# Fitting a minibinder to a PadR family regulator

A tryptophan on a β-strand offered its broad indole ring at one side of this binding site. Nearby lay a loop rich in glycine and serine, and helices bearing tyrosines and acidic side chains. The target was a PadR family transcriptional regulator from *Bifidobacterium tibiigranuli*, or possibly one domain of it, and the binder was a helical protein of 94 residues.

Target sequence: MFDTNKSAHRTADAACWPALWIRAAMRTAILQTVEHEPLHGYGIALALEADGFGRPKGGSLYPILDELTEGGWLTSQWEEASSGPGRKVYALTDAGQSRLRGEREQWNALAVALHAAPAAEKAPETARKDQASWLAAINH

Starting binder: DEEEREEREKAFKKRKKELNKEISEEYKKANKQERYKFEYLADVFVDLLEKFDPRDVLKIIEELAKVTKNPLIRALLEFFIFYIENRIAEEESQ

A model of the two together, with the target as the first chain:
């Protein structure tokens, strides 16, 4: 039941997914926004919105940026803007790139698991044995 | 004349640098919640200046300055007042 999608719809809540899913994926999504170029926090918020994650509130976005920076997945640098005061700009580190790559793989695997579990329970026993040996070979 | 224009530009850049230094110093003293608020407001005000008449944005920032006691946020507001007033003055001198 996703009643929150309907009741939460506003300009900042133009999200494609349930709020709990977005919250769970938010760190992966943030790393993705700066994969190819550094951005300041507002640019990250706009990129998240464009990608369907909705525009996070400042009270939730900036603490996560700080967490990712302290963890070594982002760097931040104080840069003077041509049109304003100095601001932090965030860029992806090598460790952040590795994390992003790994998390994309995990999210894909989660999606596969959610689709396969009910169907796998109905498969014939021989098909389940073949599926299990095939999966073991892939994970090797 | 041209020499006076160059001196005004140099003074503007010097004052901008001084205000940014004050911001940096207050940022270092601030706790995390104050820093998050600073980053959010700085980004919002830049966005407002891109979309709205700077005179209207200035009114908003001046009203905020009347009720804001936090040193870091005050330093941010003072920077924007300086910056916007300079931008308005440049438009009116054309």
């Amino acid at each position: 039941m996703f009643d929150t999608n309907k009741s939460a719809h506003r300009t900042a809540d133009a999200a494609c997914w349930p709020a709990l899913w977005i919250r769970a994926a938010m760190r992966t999504a943030i790393l993705q926004t700066v994969e190819h170029e550094p951005l300041h926090g507002y640019g990250i918020a706009l990129a998240l919105e464009a990608d369907g994650f909705g525009r996070p509130k400042g009270g939730s976005l900036y603490p996560i940026l700080d967490e990712l920076t302290e963890g070594g997945w982002l760097t931040s640098q104080w840069e003077e803007a041509s049109s304003g005061p100095g601001r932090k700009v965030y860029a992806l580190t090598d460790a952040g790139q590795s994390r992003l790559r790994g998390e994309r793989e995990q999210w894909n695997a989660l999606a596969v698991a959610l689709h396969a579990a009910p169907a796998a329970e109905k498969a014939p026993e021989t098909a389940r044995k073949d599926q299990a040996s095939w999966l073991a070979a892939i994970n090797h | 004349d041209e020499e006076e224009r160059e001196e005004r530009e140099k003074a503007f850049k010097k004052r901008k640098k001084e205000l940014n230094k004050e911001i940096s110093e207050e940022y270092k003293k601030a706790n995390k919640q104050e820093r998050y608020k600073f980053e959010y407001l700085a980004d919002v005000f830049v966005d407002l200046l891109e979309k709205f008449d700077p005179r209207d944005v200035l009114k908003i920032i001046e009203e905020l300055a009347k009720v804001t006691k936090n040193p870091l946020i005050r330093a941010l507001l003072e920077f924007f007042i300086f910056y916007i007033e300079n931008r308005i003055a440049e438009e009116e001198s054309q």

Every structure and binding outcome here was computed, and nothing was measured.

At the start, the binder's first helix reached the target's Trp78 and the loop beyond it. Its second helix ran across the target's Tyr42 and Tyr62, and its fourth rested on the loop around Pro85. Each trial changed the best binder so far, called the parent sequence, and was compared with it.

## Trial 1: F38Y and A42V

The model said that F38Y and A42V together strengthened the interface. On the binder's second helix, Tyr38 kept phenylalanine's contact with the target's Trp78 and added packing and a backbone hydrogen bond at Gly86. Ala42 had only grazed the target's Arg87, whereas the bulkier valine pressed against both Arg87 and Pro85. Either change could have helped, and both were carried forward.

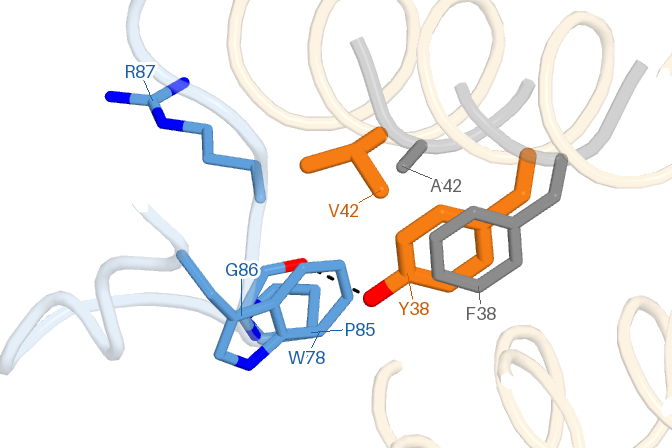
F38Y and A42V beside the target's Trp78, Pro85, Gly86 and Arg87, with old side chains in gray, new ones in orange and target residues in blue. Each close-up shows one of several predicted models, with close polar atoms joined by dashes; the text follows the consensus of the predictions, so the two can differ.

## Trial 2: V46L

V46L was evaluated for its effect on binding, and the prediction was strongly favorable. Val46, on the second helix, had scarcely reached the target's Arg87. Leucine packed against the target's Tyr42, probably because its extra length brought a nonpolar surface within reach of the ring. Among other contacts that came and went, the binder's Asp47 gained a salt bridge to the target's Arg55. V46L joined the parent sequence.

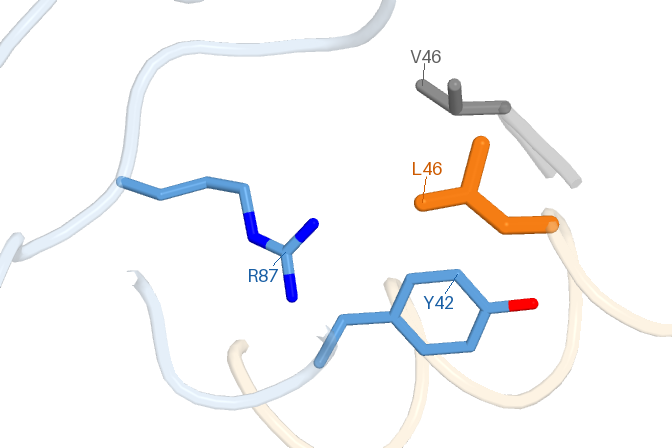
V46L with the target's Tyr42 and Arg87.

## Trial 3: K17E and E39R

The K17E and E39R variant was predicted to associate far less readily than the parent sequence. The binder's Lys17, on the first helix, had made no stable contact, while Glu39 on the second had lain against the target's Tyr62 and hydrogen-bonded to Tyr90. The variant could not be placed reliably, leaving no new contacts to interpret. Arginine near the target's Lys88 may have been repelled, but both changes reversed a charge. Neither was kept.

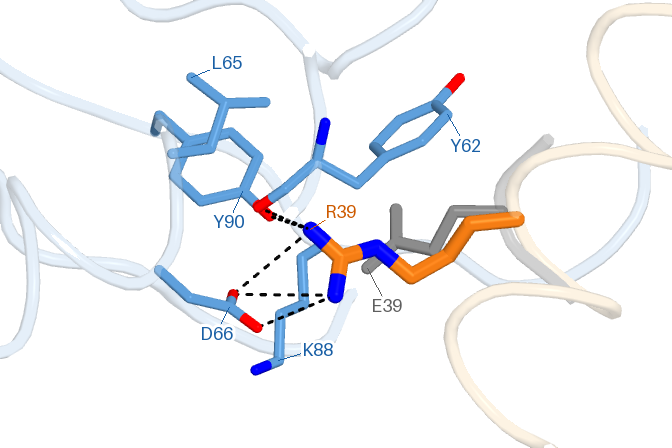
E39R with the target's Tyr62, Leu65, Asp66, Lys88 and Tyr90.

## Trial 4: Y27F and F79H

The computed guess was that Y27F with F79H weakened binding. On the first helix, Phe27 touched the target's Trp78 and Lys88 just as tyrosine had. On the fourth, His79 preserved phenylalanine's contacts with the target's Gly84 and Pro85 and added a hydrogen bond to the Gly84 backbone. Elsewhere, the binder's Asn20 and Val42 lost contacts with that loop. A more polar ring may have suited the loop less well, though the changes were not separated. Both were dropped.

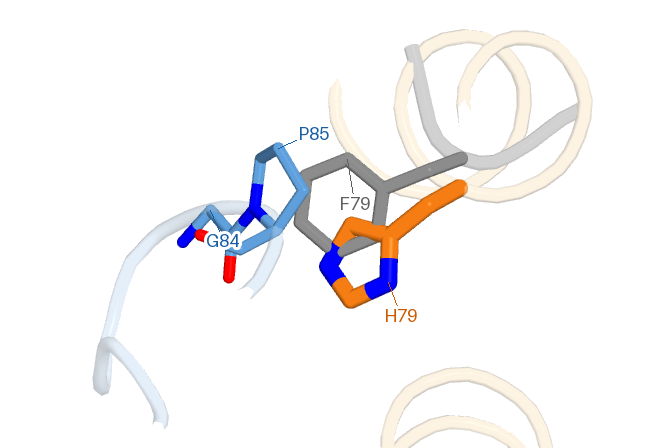
F79H with the target's Gly84 and Pro85.

## Trial 5: E50I and F79I

Under E50I and F79I, the modelled interface became much weaker. Position 50, on the second helix, only brushed the target's Tyr42 with either side chain. Ile79 still met the target's Pro85 but lost Gly84, suggesting that a branched chain covered the loop less well than a flat ring. Hydrogen bonds from the binder's Lys16 to the target's Ala81, and from Asp43 to the target's Tyr62, also vanished. The pair was discarded.

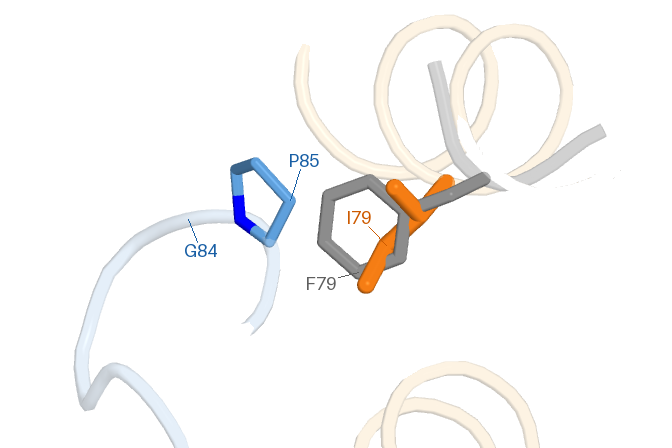
F79I with the target's Gly84 and Pro85.

## Trial 6: D43I

There was reason to expect that D43I made binding weaker. Asp43, on the second helix, had packed against the target's Tyr42 and Tyr62 and hydrogen-bonded to the latter. Isoleucine touched both rings and Gly41 as well, but its side chain could form no hydrogen bond. The extra packing apparently did not repay the loss of a polar partner, so aspartate stayed.

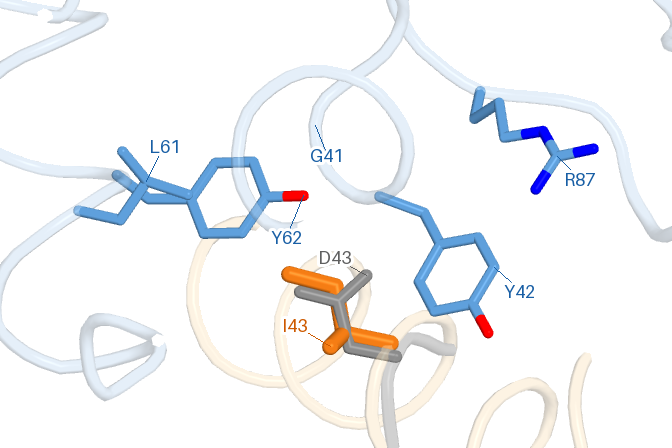
D43I with the target's Gly41, Tyr42, Leu61, Tyr62 and Arg87.

## Trial 7: F79L

According to the model, F79L greatly weakened the interface. Like isoleucine before it, leucine held on to the target's Pro85 and let go of Gly84, and the binder's Lys16 again lost its hydrogen bond to the target's Ala81. This change came alone, so it implicated position 79 directly. Glycine leaves the backbone exposed, and a broad nonpolar ring probably lay across it best. Phe79 was retained.

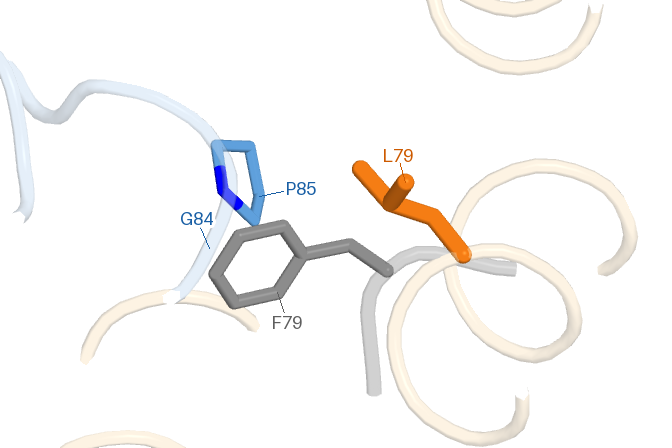
F79L with the target's Gly84 and Pro85.

## Trial 8: E39L and Y83L

When E39L and Y83L were evaluated together, the computed call was unfavorable. Leu39 packed on the target's Tyr62 and Lys88 but gave up glutamate's hydrogen bond to Tyr90. On the binder's fourth helix, both Tyr83 and its replacement only skimmed the target's loop. Removing an acid near a lysine was a plausible cost, although Y83L could have contributed. Neither change went forward.

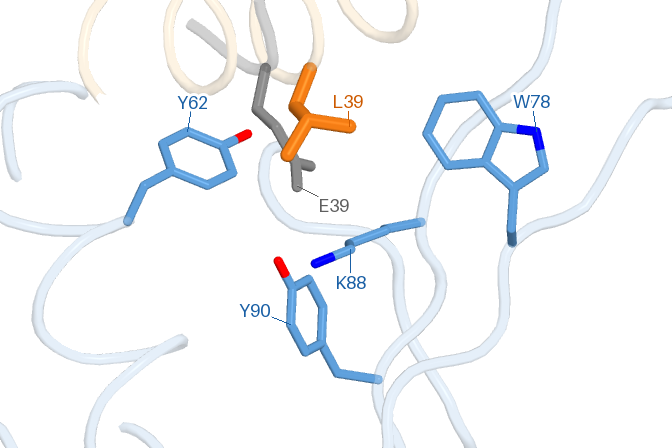
E39L with the target's Tyr62, Trp78, Lys88 and Tyr90.

## Trial 9: S24R

The target was predicted to associate more readily with the S24R variant than with the parent sequence. Ser24, on the first helix, had hardly touched the target's Trp78, while arginine was long enough to lie against it. Arginine's flat, charged tip often pairs well with an indole ring, which may explain the gain. The binder's Tyr83 also settled against the target's Gly84. S24R became part of the parent sequence.

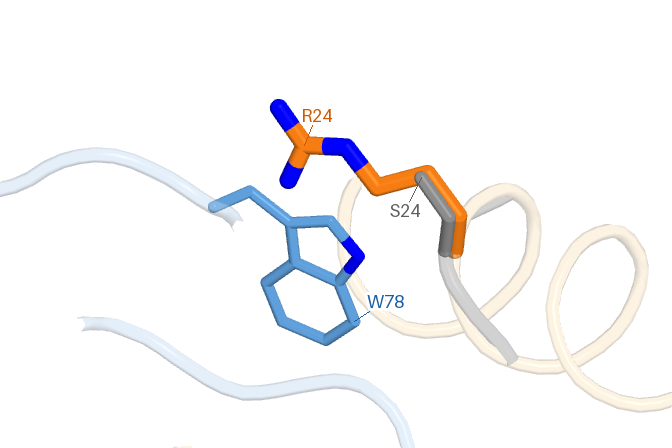
S24R with the target's Trp78.

## Trial 10: K51E

The model's guess was that K51E left binding essentially unchanged. Neither lysine nor glutamate at this second-helix position made a lasting contact, which probably explains why the charge reversal mattered so little. The binder's Asp43 lost its hydrogen bond to the backbone of the target's Tyr42 at no evident cost. Lys51 remained.

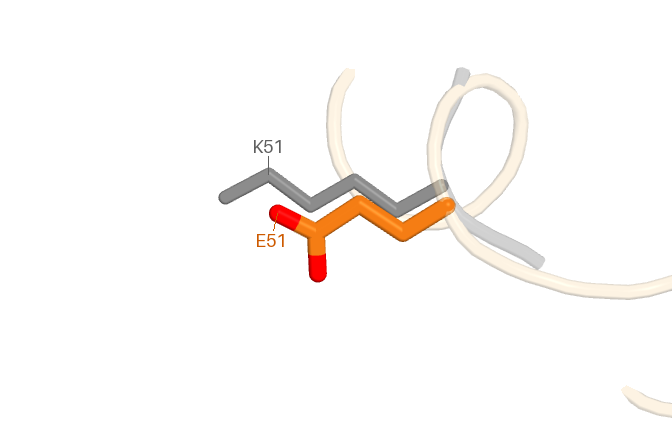
K51E, with no target residue close enough to be drawn.

## Trial 11: Y27F and E39M

With Y27F and E39M, the predicted interface grew weaker. Phe27 again preserved the contacts with the target's Trp78 and Lys88. Met39 kept glutamate's packing on the target's Tyr62 and added Lys88, while the binder's Tyr40 slipped off Tyr62. Every variant lacking Glu39 had now fared worse, hinting that its charge mattered, though each had carried a second change. This pair was set aside.

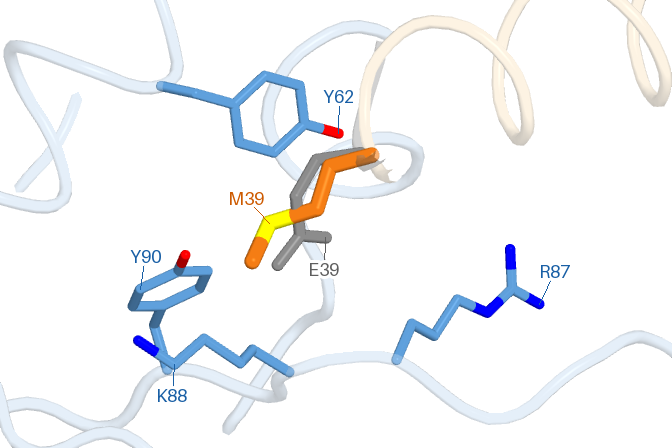
E39M with the target's Tyr62, Arg87, Lys88 and Tyr90.

## Trial 12: I61L and L64K

The prediction gave reason to expect that I61L and L64K made binding neither stronger nor weaker. Both sat on the binder's third helix and had no consistent contact with the target before or after, which fit the result. They were not adopted.

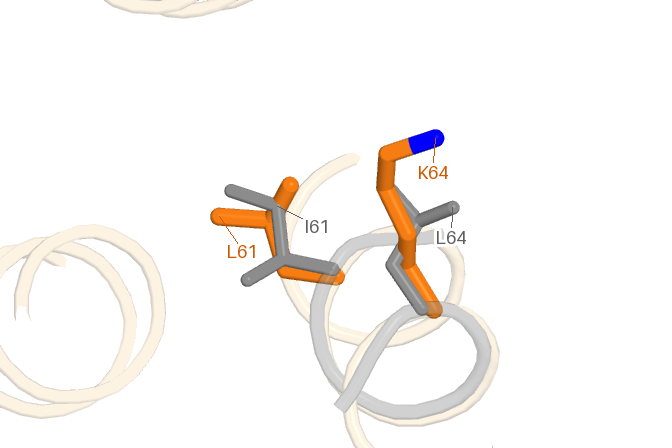
I61L and L64K, with no target residue close enough to be drawn.

## Trial 13: R35Q

The model said R35Q left the interface intact. Although position 35 belonged to the binder's heavily engaged second helix, neither arginine nor glutamine held a contact with the target. Its positive charge seemed dispensable, and the parent sequence stayed as it was.

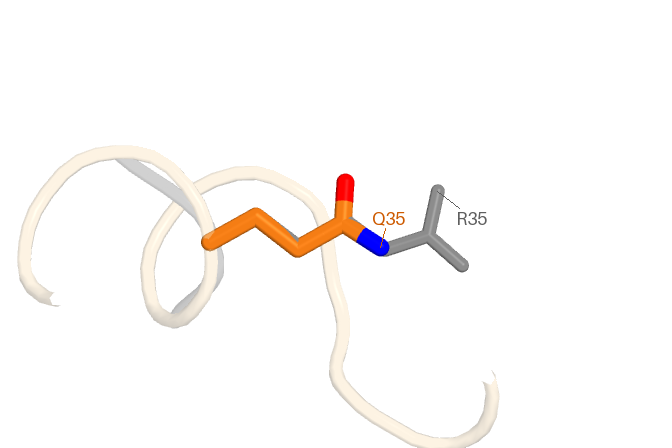
R35Q, with no target residue close enough to be drawn.

## Trial 14: Y36I

Y36I was assessed for its effect on binding, and the predicted call was neutral. Tyr36, on the second helix, had covered the target's Tyr62, Pro63 and Asp66 and hydrogen-bonded to Asp66. Isoleucine kept the packing without the bond, while the binder's Asp43 traded a backbone hydrogen bond for a salt bridge to the target's Arg55. Nonpolar bulk appeared sufficient here, but the change was not kept.

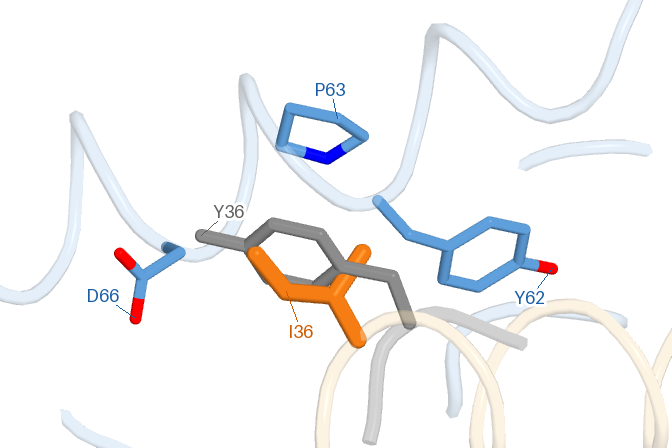
Y36I with the target's Tyr62, Pro63 and Asp66.

## Trial 15: I23A

The I23A variant was expected to associate much less readily than the parent sequence. Ile23, on the first helix, had rested against the target's Trp78, which alanine could barely reach. The binder's Asp43 also stopped packing on the target's Tyr62. Cutting the side chain to a methyl group probably left a gap beside the indole, and isoleucine was retained.

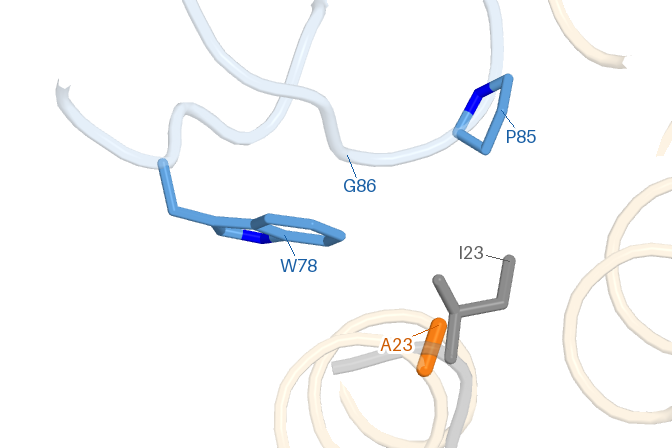
I23A with the target's Trp78, Pro85 and Gly86.

## Trial 16: Y40I

The computed guess for Y40I was that binding stayed about the same. Tyr40, on the second helix, had lain over the target's Gly58, Gly59 and Tyr62, and isoleucine lost only Gly59 from that patch. An aromatic ring seemed optional so long as a sizable nonpolar group remained. The parent sequence kept its tyrosine.

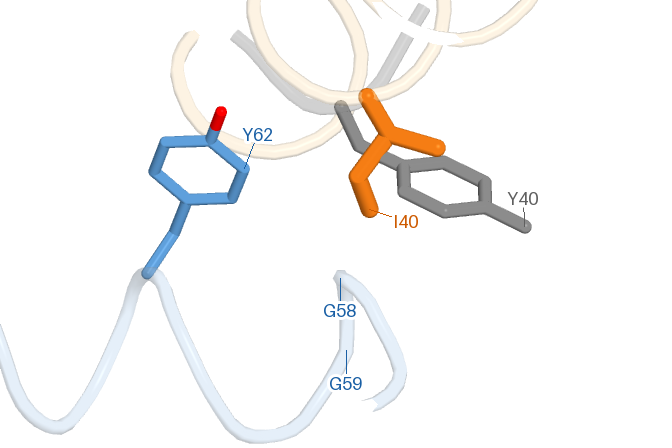
Y40I with the target's Gly58, Gly59 and Tyr62.

## Trial 17: I23V and Y27F

Under I23V and Y27F, the modelled interface became neither stronger nor weaker. Valine, unlike alanine, maintained the packing on the target's Trp78, and Phe27 still met Trp78 and Lys88. This suggested that the hydroxyl of the binder's Tyr27 was expendable, shifting suspicion toward F79H and E39M in the earlier pairs. Neither change was carried forward.

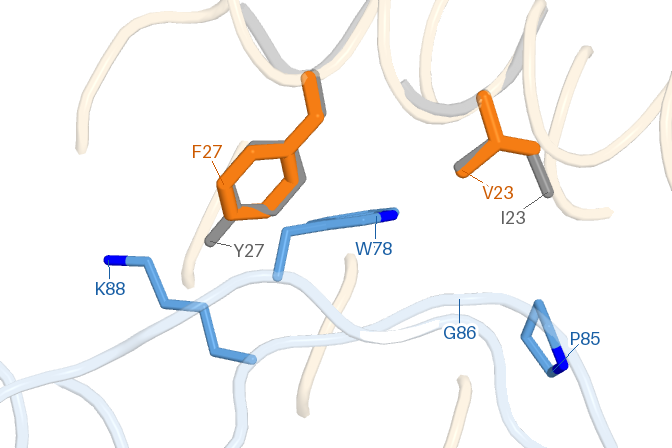
Y27F and I23V with the target's Trp78, Pro85, Gly86 and Lys88.

## Trial 18: I23L and K32Q

There was reason to expect that I23L with K32Q made binding far weaker. Leu23 kept the contact with the target's Trp78 and added Pro85. On the second helix, Lys32 had formed salt bridges with the target's Asp66 and Glu70, whereas glutamine lay against Tyr62 and Pro63. The binder shifted, with its Tyr36 leaving the target's Pro63 and Asp66 and meeting Tyr42. Losing a charged anchor could explain the slide, but so could leucine's different shape. Both changes were dropped.

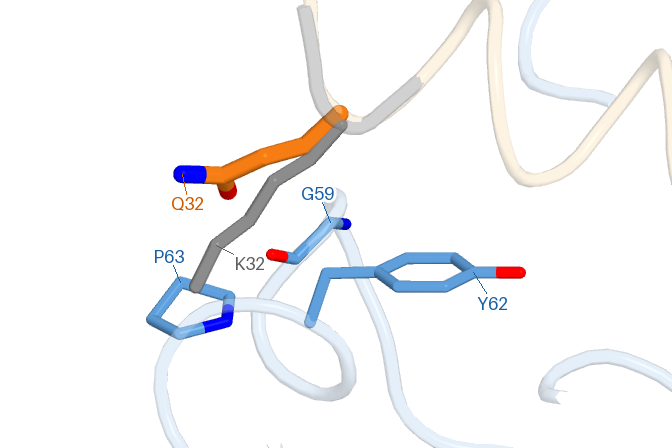
K32Q with the target's Gly59, Tyr62 and Pro63, the old binder laid onto the new pose.

## The final design

The best design came from trial 9 and carried S24R, F38Y, A42V and V46L. It was predicted to bind far better than the starting binder, with a confidently modelled interface.

Final binder: DEEEREEREKAFKKRKKELNKEIREEYKKANKQERYKYEYLVDVFLDLLEKFDPRDVLKIIEELAKVTKNPLIRALLEFFIFYIENRIAEEESQ

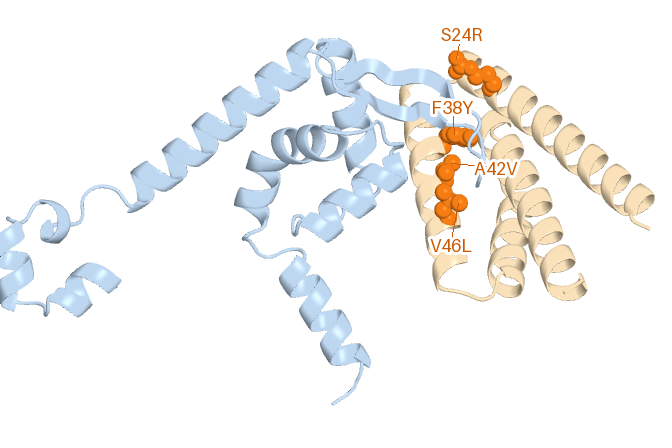
The whole final complex, with the target in pale blue, the binder in pale orange and side chains that differ from the start as orange spheres.

## What this target wants

The predictions favored surrounding the target's Trp78 with substantial side chains: isoleucine or valine at binder position 23, arginine at 24, and aromatic rings at 27 and 38. Along the target's loop, they favored Phe79 over Gly84 and Pro85, with the binder's Leu76, Phe80 and Val42 also meeting the proline. Tyr38 and Val42 earned their places as a pair.

At the target's tyrosines, the predictions favored Leu46 against Tyr42 and the hydrogen-bonding Asp43 against Tyr62, while binder positions 36 and 40 accepted either tyrosine or isoleucine. They also supported keeping the binder's Glu39 near the target's Lys88 and its Lys32 opposite Asp66 and Glu70, though neither was changed alone.

The clearest things to avoid were alanine at binder position 23, an aliphatic chain at 79 and a nonpolar replacement for Asp43, whose extra contact with the target still came with weaker predicted binding.